The starting design is a 128-residue nanobody modelled against the Caenorhabditis briggsae G protein alpha-13 subunit (gpa-13), where its three CDR loops sit on a surface of helices, a strand and nearby loops. All structures and binding effects here are computed estimates, which only experiments could confirm.

Target sequence: GCNSSSLNKLQVPEVRASRSNTPASQKSSDQSYSHIRLLLLGSAESGKTTVLEQVRLLYKQHFTESEYFHRRAFIYHNIFKCIKSLCRAMKMSDIGFADPINMGRSQSIIADEENHYGIFSKELAEKIKCIWADKSMQSLYARRSQFNLNDSAAYFLNNLDKINTLDYKPSDRDLIMAYVPTCGVQNVIFTASNQSFQLFDIGGQKIDRRKWATQYEGIDAIFFCLAISEYDQKMNEDMVTNRLDDALKLLETISEEPMFATTPIYLFLNEIDVFCEKLDVIPLSNYRKDFPGGDQDDALDFMENLAVAALGKRDKSLYRVYRCIAIDTQMMAELLSTVFKDIMKRKR

Starting nanobody: EVQLVESGGGVVQPGGSLRLSCAASGFTFRYYALYWYRQAAGIERELIASISRSGRTNYVDSVKGRFTISRDNSENTMYLQMNSLRAEDTGLYYCAHARQMTTKYQYWQLSPSMYYSWGQGTLVTVSS

In silico complex, binder last:
């Protein structure tokens, strides 16, 4: 998980921007009553952190130099983890590289236990480029939905030469496409339509629910991110529990929580693109016996019904359902504008 | 960045046919439902046909059986085949897509003018 002991060897500055000066425990008449308070929930890979980054981008929350440096480090780390994962997939599939020299490069990548939070050496960058360009690797990547990889890996790998320079500064798109683990509680204070909002992002999957009452009292709305593409995936923690089932159970728990009984839930069904591509090769019916069959629209409707069923007896006025691709900034701009307006209407 | 460009309009005699095209860019075409609207002089835009992401179609009664909506996801293009045209079909024809993916749980998004991206329109004139 996201704990400080596992990050002790990290060579990057810790990011501290965007957190408001939170003496919110001081007084009930404090800023907490002037902000509409939003809680962002979902698994670590649900896209919830991407939603937070979209809010920062779209509502002009500037990153400090330290935050840019921190995110840059994770871009290098993500590139290395992606190519390493692909090399392992090649080895496990027993597919040979089109260029035999890449076999040795791949073995070197798999054996490399460094986290690579900085610019790659010339030698390492060359290995990554050659492996990525290999025709057999490209063929494996074309089946990426089977590995729950979206377009972000190709996005960074295709631009390695530009990224692997001393003066590289991440673009807004780079920041959205990058995965950065959430450690602890992150929050963003922003203004939309002359109304101040505070969005809380809770790190990790091991949230102690007993602590929510004291830390997140007065939540006005919940954003719940659900990655529907994970219907065929197992939890890393035990390699037995289905990820979608676990996410649906979490949603059910949140919906039934007395503290949130009157709190509207804004449900974001994320990774529509990965889901639809996966359906072509991994039938939903293999994992959901209750799916009656049909085309991609039928499967999407089924996933929506499944998510809404997890809300239980929650009144229809207390939830909204959206299909999204969280990395799509234009889509998210329109979606978030609609959501914030709906939330403001409820507070009037 | 979203662009919807209609083409194929023109002047045609009653009973004639036209094929309209809508070329789309700036969004991931295959994930959105698409719509044809028309606007006659002095009238609000009216929905005439829709097509879901998977190809399911709906039509208003006045065009049903005469118009056929279709899409080609590989070319990011939607079409409207209009047959047996009548004088009443004269107007500006617009393609549209909802700015959010359509879901049955978002019924408040049936108000089209605030929630769609629109093309510039292509004029169809049906006259003898």
């Amino acid at each position: 998980g996201c704990n400080s002991s596992s990050l002790n060897k990290l060579q990057v500055p810790e990011v501290r921007a965007s957190r408001s000066n939170t003496p919110a425990s001081q007084k009930s008449s404090d800023q907490s009553y002037s902000h509409i308070r939003l809680l962002l929930l979902g698994s670590a890979e649900s896209g919830k952190t991407t939603v937070l980054e979209q809010v920062r981008l779209l509502y002009k929350q500037h990153f400090t130099e330290s935050e840019y440096f921190h995110r840059r480090a994770f871009i290098y780390h993500n590139i290395f983890k992606c190519i390493k994962s692909l090399c392992r997939a090649m080895k496990m599939s027993d597919i040979g590289f089109a260029d035999p020299i890449n076999m040795g490069r791949s073995q070197s990548i798999i054996a490399d236990e460094e986290n690579h939070y900085g610019i790659f050496s010339k030698e390492l960058a060359e290995k990554i480029k050659c492996i990525w360009a290999d025709k057999s690797m490209q063929s494996l990547y074309a089946r990426r939905s089977q590995f729950n990889l979206n377009d972000s890996a190709a996005y960074f790998l295709n631009n390695l030469d530009k990224i692997n320079t001393l003066d590289y500064k991440p673009s807004d798109r780079d920041l959205i496409m990058a995965y950065v683990p959430t450690c602890g509680v992150q929050n963003v204070i922003f203004t939309a339509s002359n109304q101040s909002f505070q969005l809380f992002d809770i790190g990790g999957q091991k949230i102690d629910r007993r602590k929510w009452a004291t830390q997140y009292e007065g939540i006005d709305a919940i954003f719940f991110c659900l990655a529907i593409s994970e219907y065929d995936q197992k939890m890393n923690e035990d390699m037995v529990t289905n990820r979608l089932d676990d996410a649906l159970k979490l949603l059910e728990t949140i919906s039934e929580e007395p503290m949130f009984a009157t709190t509207p839930i804004y449900l974001f069904l994320n990774e529509i693109d990965v889901f639809c591509e996966k359906l072509d090769v991994i039938p939903l019916s293999n994992y959901r016996k209750d799916f009656p069959g049909g085309d991609q629209d039928d499967a999407l409707d089924f996933m929506e019904n499944l998510a809404v069923a997890a809300l239980g007896k929650r009144d229809k006025s207390l939830y909204r359902v959206y299909r999204c691709i969280a990395i799509d900034t234009q889509m998210m701009a329109e979606l978030l504008s609609t959501v914030f307006k709906d939330i403001m209407k409820r507070k009037r | 960045e979203v662009q919807l460009v209609e083409s194929g309009g023109g002047v045609v005699q009653p009973g004639g046919s036209l094929r309209l095209s809508c070329a789309a860019s700036g969004f991931t075409f295959r994930y959105y439902a698409l719509y044809w609207y028309r606007q006659a002089a002095g009238i609000e835009r009216e929905l005439i046909a829709s097509i879901s992401r998977s190809g399911r179609t709906n039509y208003v009664d006045s065009v049903k059986g005469r118009f056929t909506i279709s899409r080609d996801n590989s070319e990011n293009t939607m079409y409207l085949q209009m047959n047996s045209l009548r004088a009443e079909d004269t107007g500006l024809y617009y393609c549209a897509h909802a700015r959010q993916m359509t879901t049955k749980y978002q019924y408040w998004q049936l108000s089209p003018s605030m929630y769609y991206s629109w093309g510039q329109g292509t004029l169809v004139t049906v006259s003898s």

Residues are numbered sequentially along each chain, with no antibody numbering scheme. In the binder's CDR3, M101 rests against target I272, R323, I325 and M331, while Y105 lies on target E304, V308 and V321. CDR1 puts Y31 against target D273 and I325, and Y32 against target M331. CDR2 faces an acidic stretch of the target, D295 to D298, through S52, R53, S54 and R56.

The first candidate combines G26H, H97K and T103V. In the starting binder, G26 grazes target Q330, H97 has no steady partner, and T103 leans on target E304. The candidate is inferior by the score, so the starting design stays. The model cannot place this variant with confidence, which leaves no reliable contacts to explain the drop, and no single mutation can be blamed.

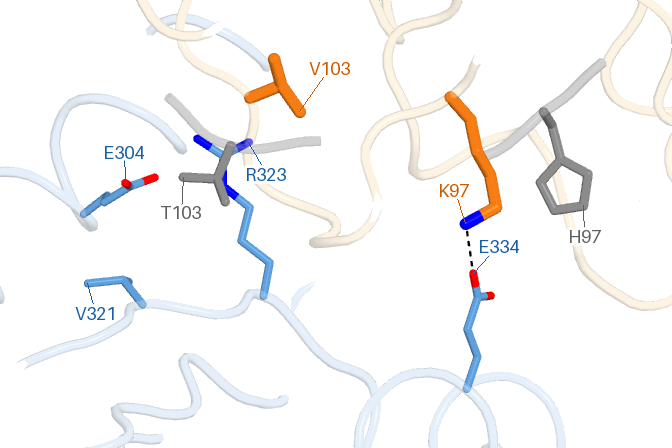
T103V and H97K are shown near target E304, V321, R323 and E334, with old side chains in gray, new ones in orange and target residues in blue. Dashes in these pictures mark polar contacts in a single prediction; the text counts only contacts that most of the models share.

The next candidate puts H97R, Y107A and S117H into the starting design. None of the three old CDR3 residues makes steady contact with the target. By the model, this variant is far more likely to bind, and it becomes the best design so far. R97 forms a salt bridge with target E334, and H117 hydrogen-bonds to and packs against the same glutamate. Binder R99 loses its own bridge to E334 in this structure, and A107 finds no partner. Engaging that acid from two previously idle positions is a plausible source of the gain, though the three mutations cannot be separated.

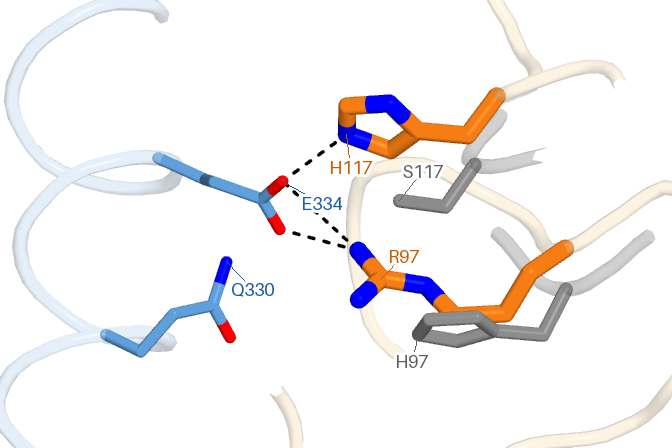
H97R and S117H are shown with target Q330 and E334.

On that background, S52Y and S54A replace two CDR2 serines, each hydrogen-bonded to target D297. The pair is far inferior by the score and is dropped. No dependable binding arrangement emerges. Losing both small hydroxyl side chains beside the aspartate may be costly, or the tyrosine may be too large for the space, but neither idea is tested alone.

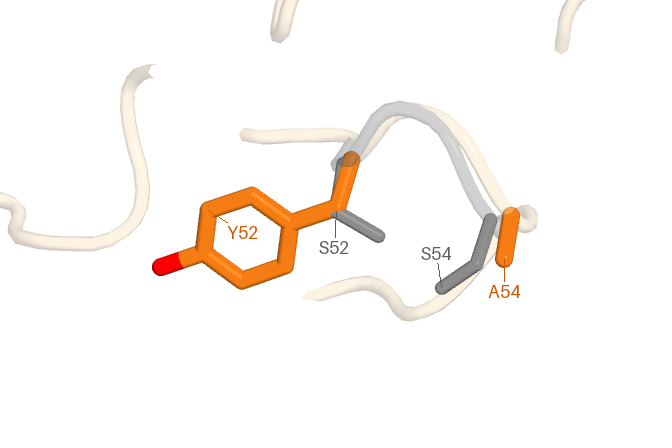
S52Y and S54A are shown with the old binder laid onto the new pose and no target residue near enough to draw.

Another CDR2 candidate pairs R53Y with S54R. Beforehand, R53 hydrogen-bonds to target Q296 and S54 to target D297. The model rates it less likely to bind than the best design so far, so neither mutation is kept. Y53 settles against target C276 and L300, R54 takes over the bond to Q296, and binder R56 gains a salt bridge to D297. In CDR3, however, T102 loses its backbone hydrogen bond to target R323, and Q100 stops packing against target T338. Two bulky neighbors in CDR2 may shift how the rest of the binder sits.

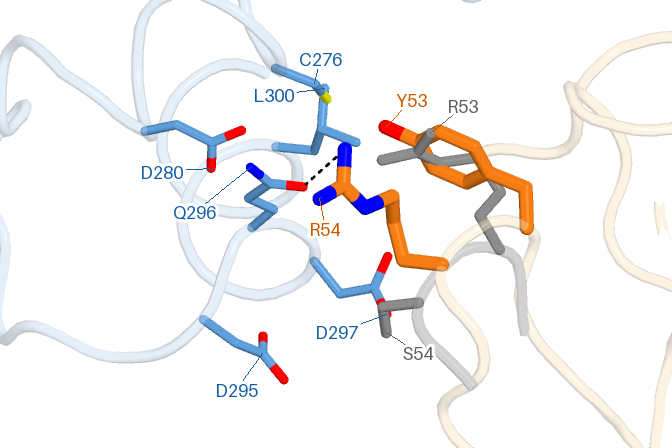
R53Y and S54R are shown among target C276, D280, D295, Q296, D297 and L300.

S54G and Q100T come next, removing the serine that bonds to target D297 and shortening a glutamine that touches target Y322 and hydrogen-bonds to T338. The result is slightly superior by the score, and both mutations carry forward. G54 only brushes D297, while T100 fits against target Y322, L335 and T338. Binder R53 also reaches target L300, though the backbone bond from T102 to target R323 is lost here too. The compact threonine may suit this partly nonpolar patch, or the glycine may let CDR2 relax. Either way, the hydrogen bond from S54 looks dispensable.

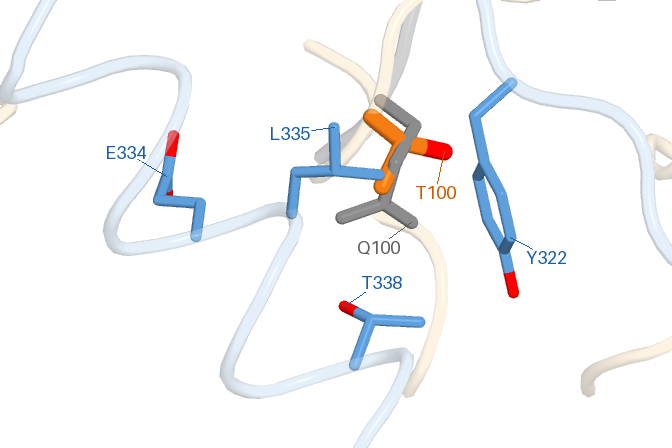
Q100T is shown with target Y322, E334, L335 and T338.

M101F puts an aromatic ring in place of the methionine that now contacts target I272, R323 and M331. This candidate is far less likely to bind, by the model, and is set aside. F101 touches the same residues, so its partners alone do not explain the result. Farther off, binder R53 loses its links to target Q296 and D297, while R30 gains a salt bridge to target D151. One reading is that the rigid ring fits only if the whole binder shifts.

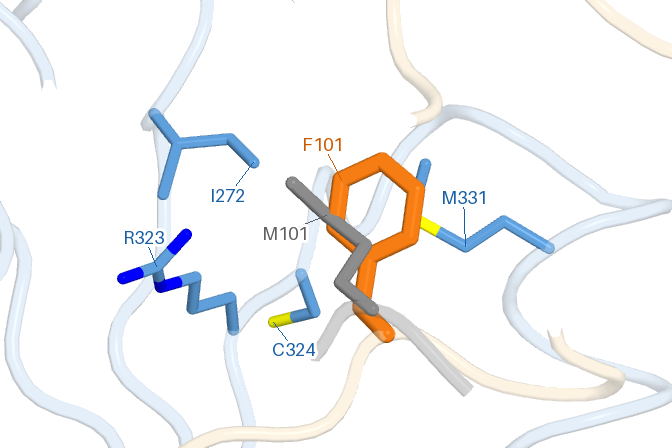
M101F is shown with target I272, R323, C324 and M331.

In CDR1, T28K replaces a threonine that hydrogen-bonds to target D328. The score is essentially level with the best design so far, which keeps T28. The lysine makes a salt bridge to the same aspartate, binder R56 rearranges its acidic partners, and M101 loses contact with target I272. A salt bridge need not outperform a hydrogen bond, and here the cost of desolvating and ordering a long lysine may cancel the attraction.

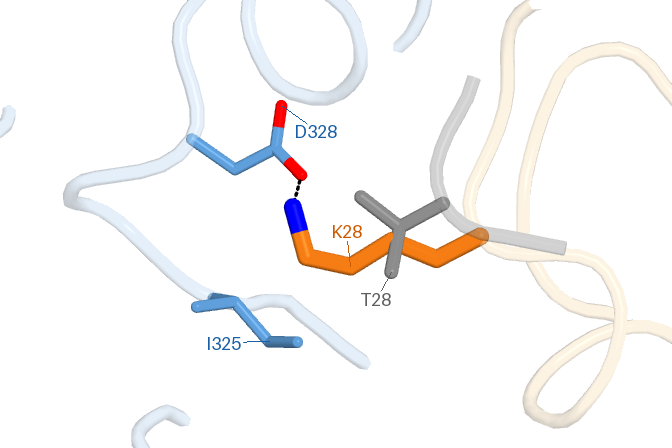
T28K is shown beside target I325 and D328.

M101K swaps the methionine lying against target I272, R323 and M331 for a similarly flexible but charged side chain. By the score it is far inferior, and it is not kept. The model finds no trustworthy placement for the binder. The likely trouble is a positive charge pushed between nonpolar side chains and next to an arginine.

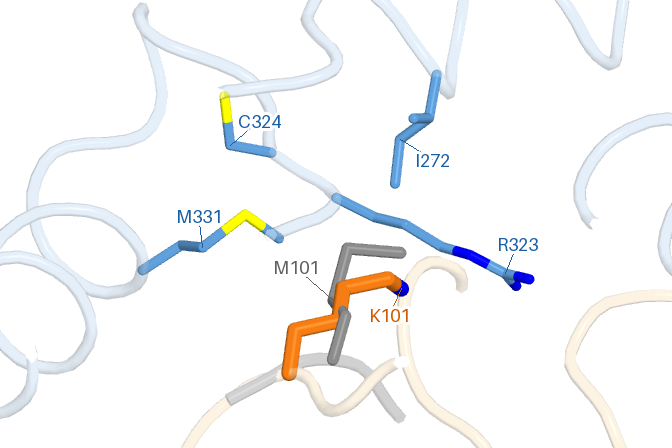
M101K is shown with target I272, R323, C324 and M331.

M101L replaces the same methionine, with the same target neighbors, by a shorter, branched side chain. The model makes this variant more likely to bind, and it becomes the best design so far. L101 keeps target R323 and M331 but no longer reaches I272, so added contacts do not account for the gain. Taken with phenylalanine and lysine, the result suggests a site that prefers a medium-sized aliphatic residue. Leucine may also give up less flexibility on binding than methionine does.

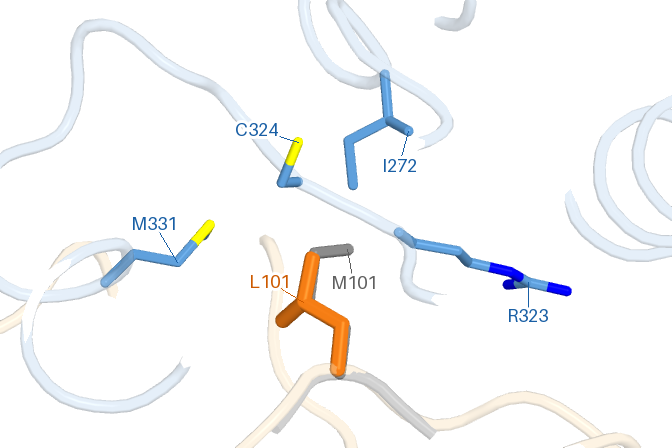
M101L is shown with target I272, R323, C324 and M331.

With L101 in place, Y32M changes the CDR1 tyrosine that rests on target M331. The candidate proves far inferior by the score, so the tyrosine stays. M32 has no steady contact with the target, and the binder also loses the contacts from V2 to target Q330, T28 to D328 and R53 to D297. New ones, including a salt bridge from R30 to target E277, do not compensate. The ring probably both covers M331 and helps hold CDR1 in position.

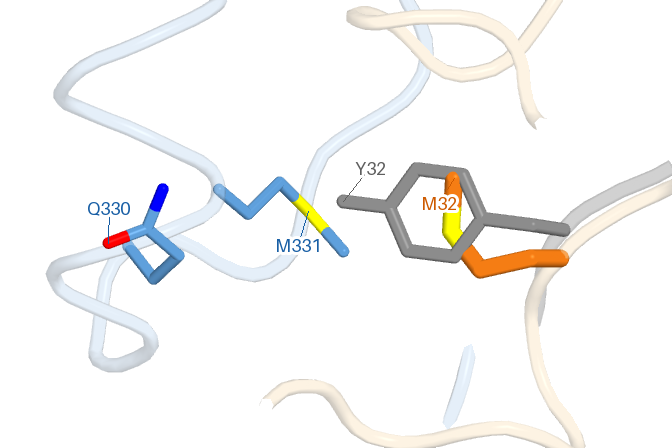
Y32M is shown next to target Q330 and M331.

R53G removes a side chain that hydrogen-bonds to target Q296, forms a salt bridge with D297 and lies against L300. By the model, the candidate is more likely to bind, and it is the new best design so far. G53 only skims Q296, but binder R56 now packs against and forms a salt bridge with D297, and Y31 gains target C276. Removing the arginine may let its neighbors settle more comfortably, so even a well-connected residue can be worth testing.

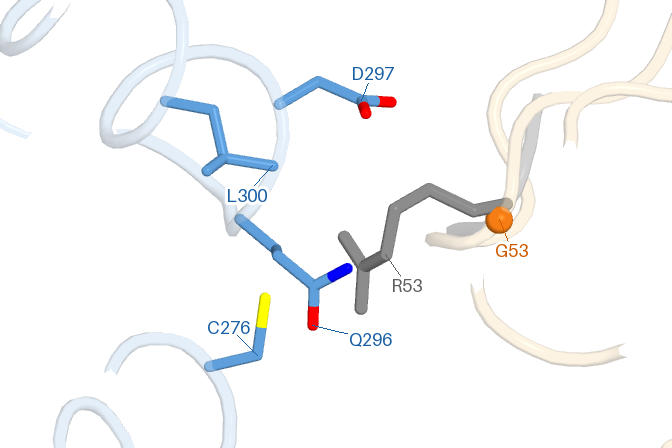
R53G is shown with target C276, Q296, D297 and L300.

F27N, T102K and L110D are then tried together. F27 lightly touches target Q330, T102 again has its backbone hydrogen bond to target R323, and L110 has no steady partner. The candidate is comparable by the score, and none of the three is adopted. N27 grazes target D328, D110 stays unengaged, and K102 keeps the backbone bond. This tolerance probably reflects how little the old side chains contribute, since a main-chain bond can survive a change of residue.

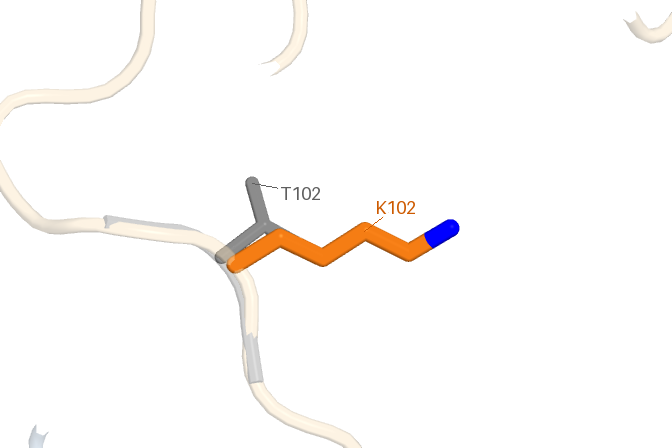
T102K is shown with no target residue close enough to draw.

T103H alters the threonine that sits against target E304 and R323. The model finds it about as likely to bind as the best design so far, and T103 remains. H103 makes only glancing contact with target D297 and R323. Binder L101 gains target I272 and T102 rearranges its hydrogen bonds along the target strand, while T100 loses target L335 and T338. These changes appear to offset one another.

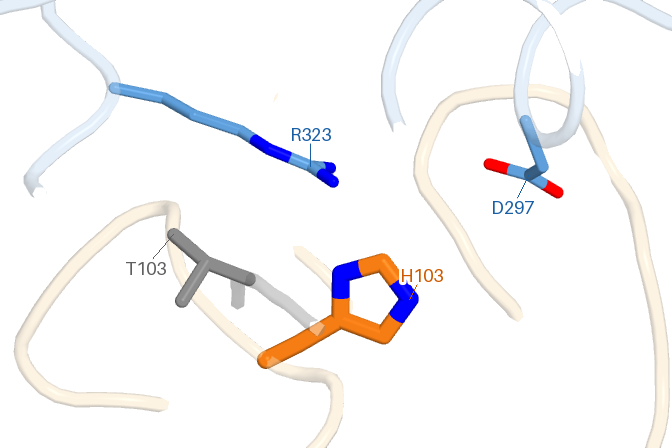
T103H is shown with target D297 and R323, the old binder laid onto the new pose.

R99N replaces an arginine that, in the best design so far, is once more salt-bridged to target E334. The score is about the same, and R99 is retained. N99 just brushes target E334, L335 and T338, while binder L110 and Y115 pick up target K345 and T338, respectively. The bridge may be redundant because R97 and H117 already engage that glutamate.

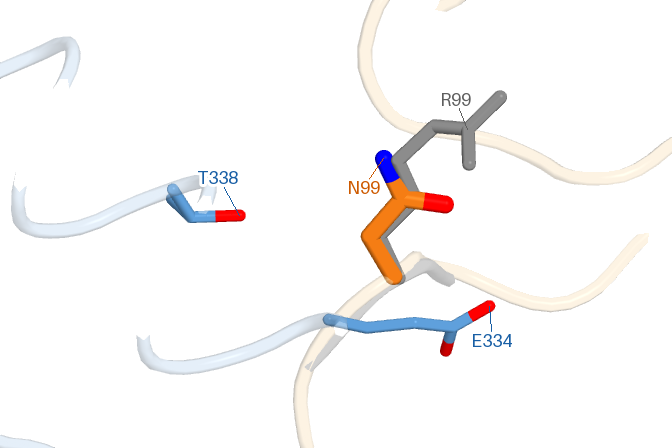
R99N is shown with target E334 and T338.

The best design overall carries R53G, S54G, H97R, Q100T, M101L, Y107A and S117H. It is far superior to the start by the score, and its interface is predicted with confidence.

Final nanobody: EVQLVESGGGVVQPGGSLRLSCAASGFTFRYYALYWYRQAAGIERELIASISGGGRTNYVDSVKGRFTISRDNSENTMYLQMNSLRAEDTGLYYCARARTLTTKYQAWQLSPSMYYHWGQGTLVTVSS

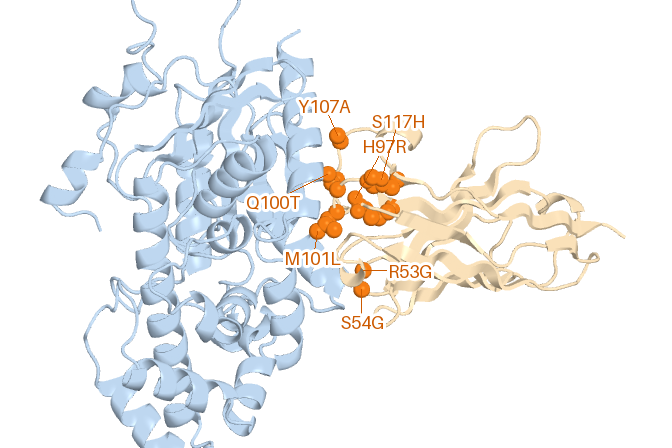
The whole final complex is shown with the target in pale blue, the binder in pale orange and the side chains that differ from the start as orange spheres.

Against this target, the predictions favor a medium-sized aliphatic residue at binder position 101, with leucine the best of those tried, and a tyrosine at 32, both meeting target M331. They favor basic or hydrogen-bonding partners for target E334, supplied by R97 and H117, although these were tested only together with Y107A. T100 fits against target Y322, L335 and T338, while Y31 and Y105, never varied, provide aromatic packing. In CDR2, the favored arrangement is glycine at 53 and 54, with S52 and R56 addressing the acidic stretch around target D297.

Binder positions 27, 28, 99, 102 and 110 tolerate the mutations tried without benefit, as does 103 with histidine. The predictions argue against phenylalanine or lysine at 101, trading the ring at 32 for methionine, placing large residues at both 53 and 54, and combining S52Y with S54A or G26H with H97K and T103V.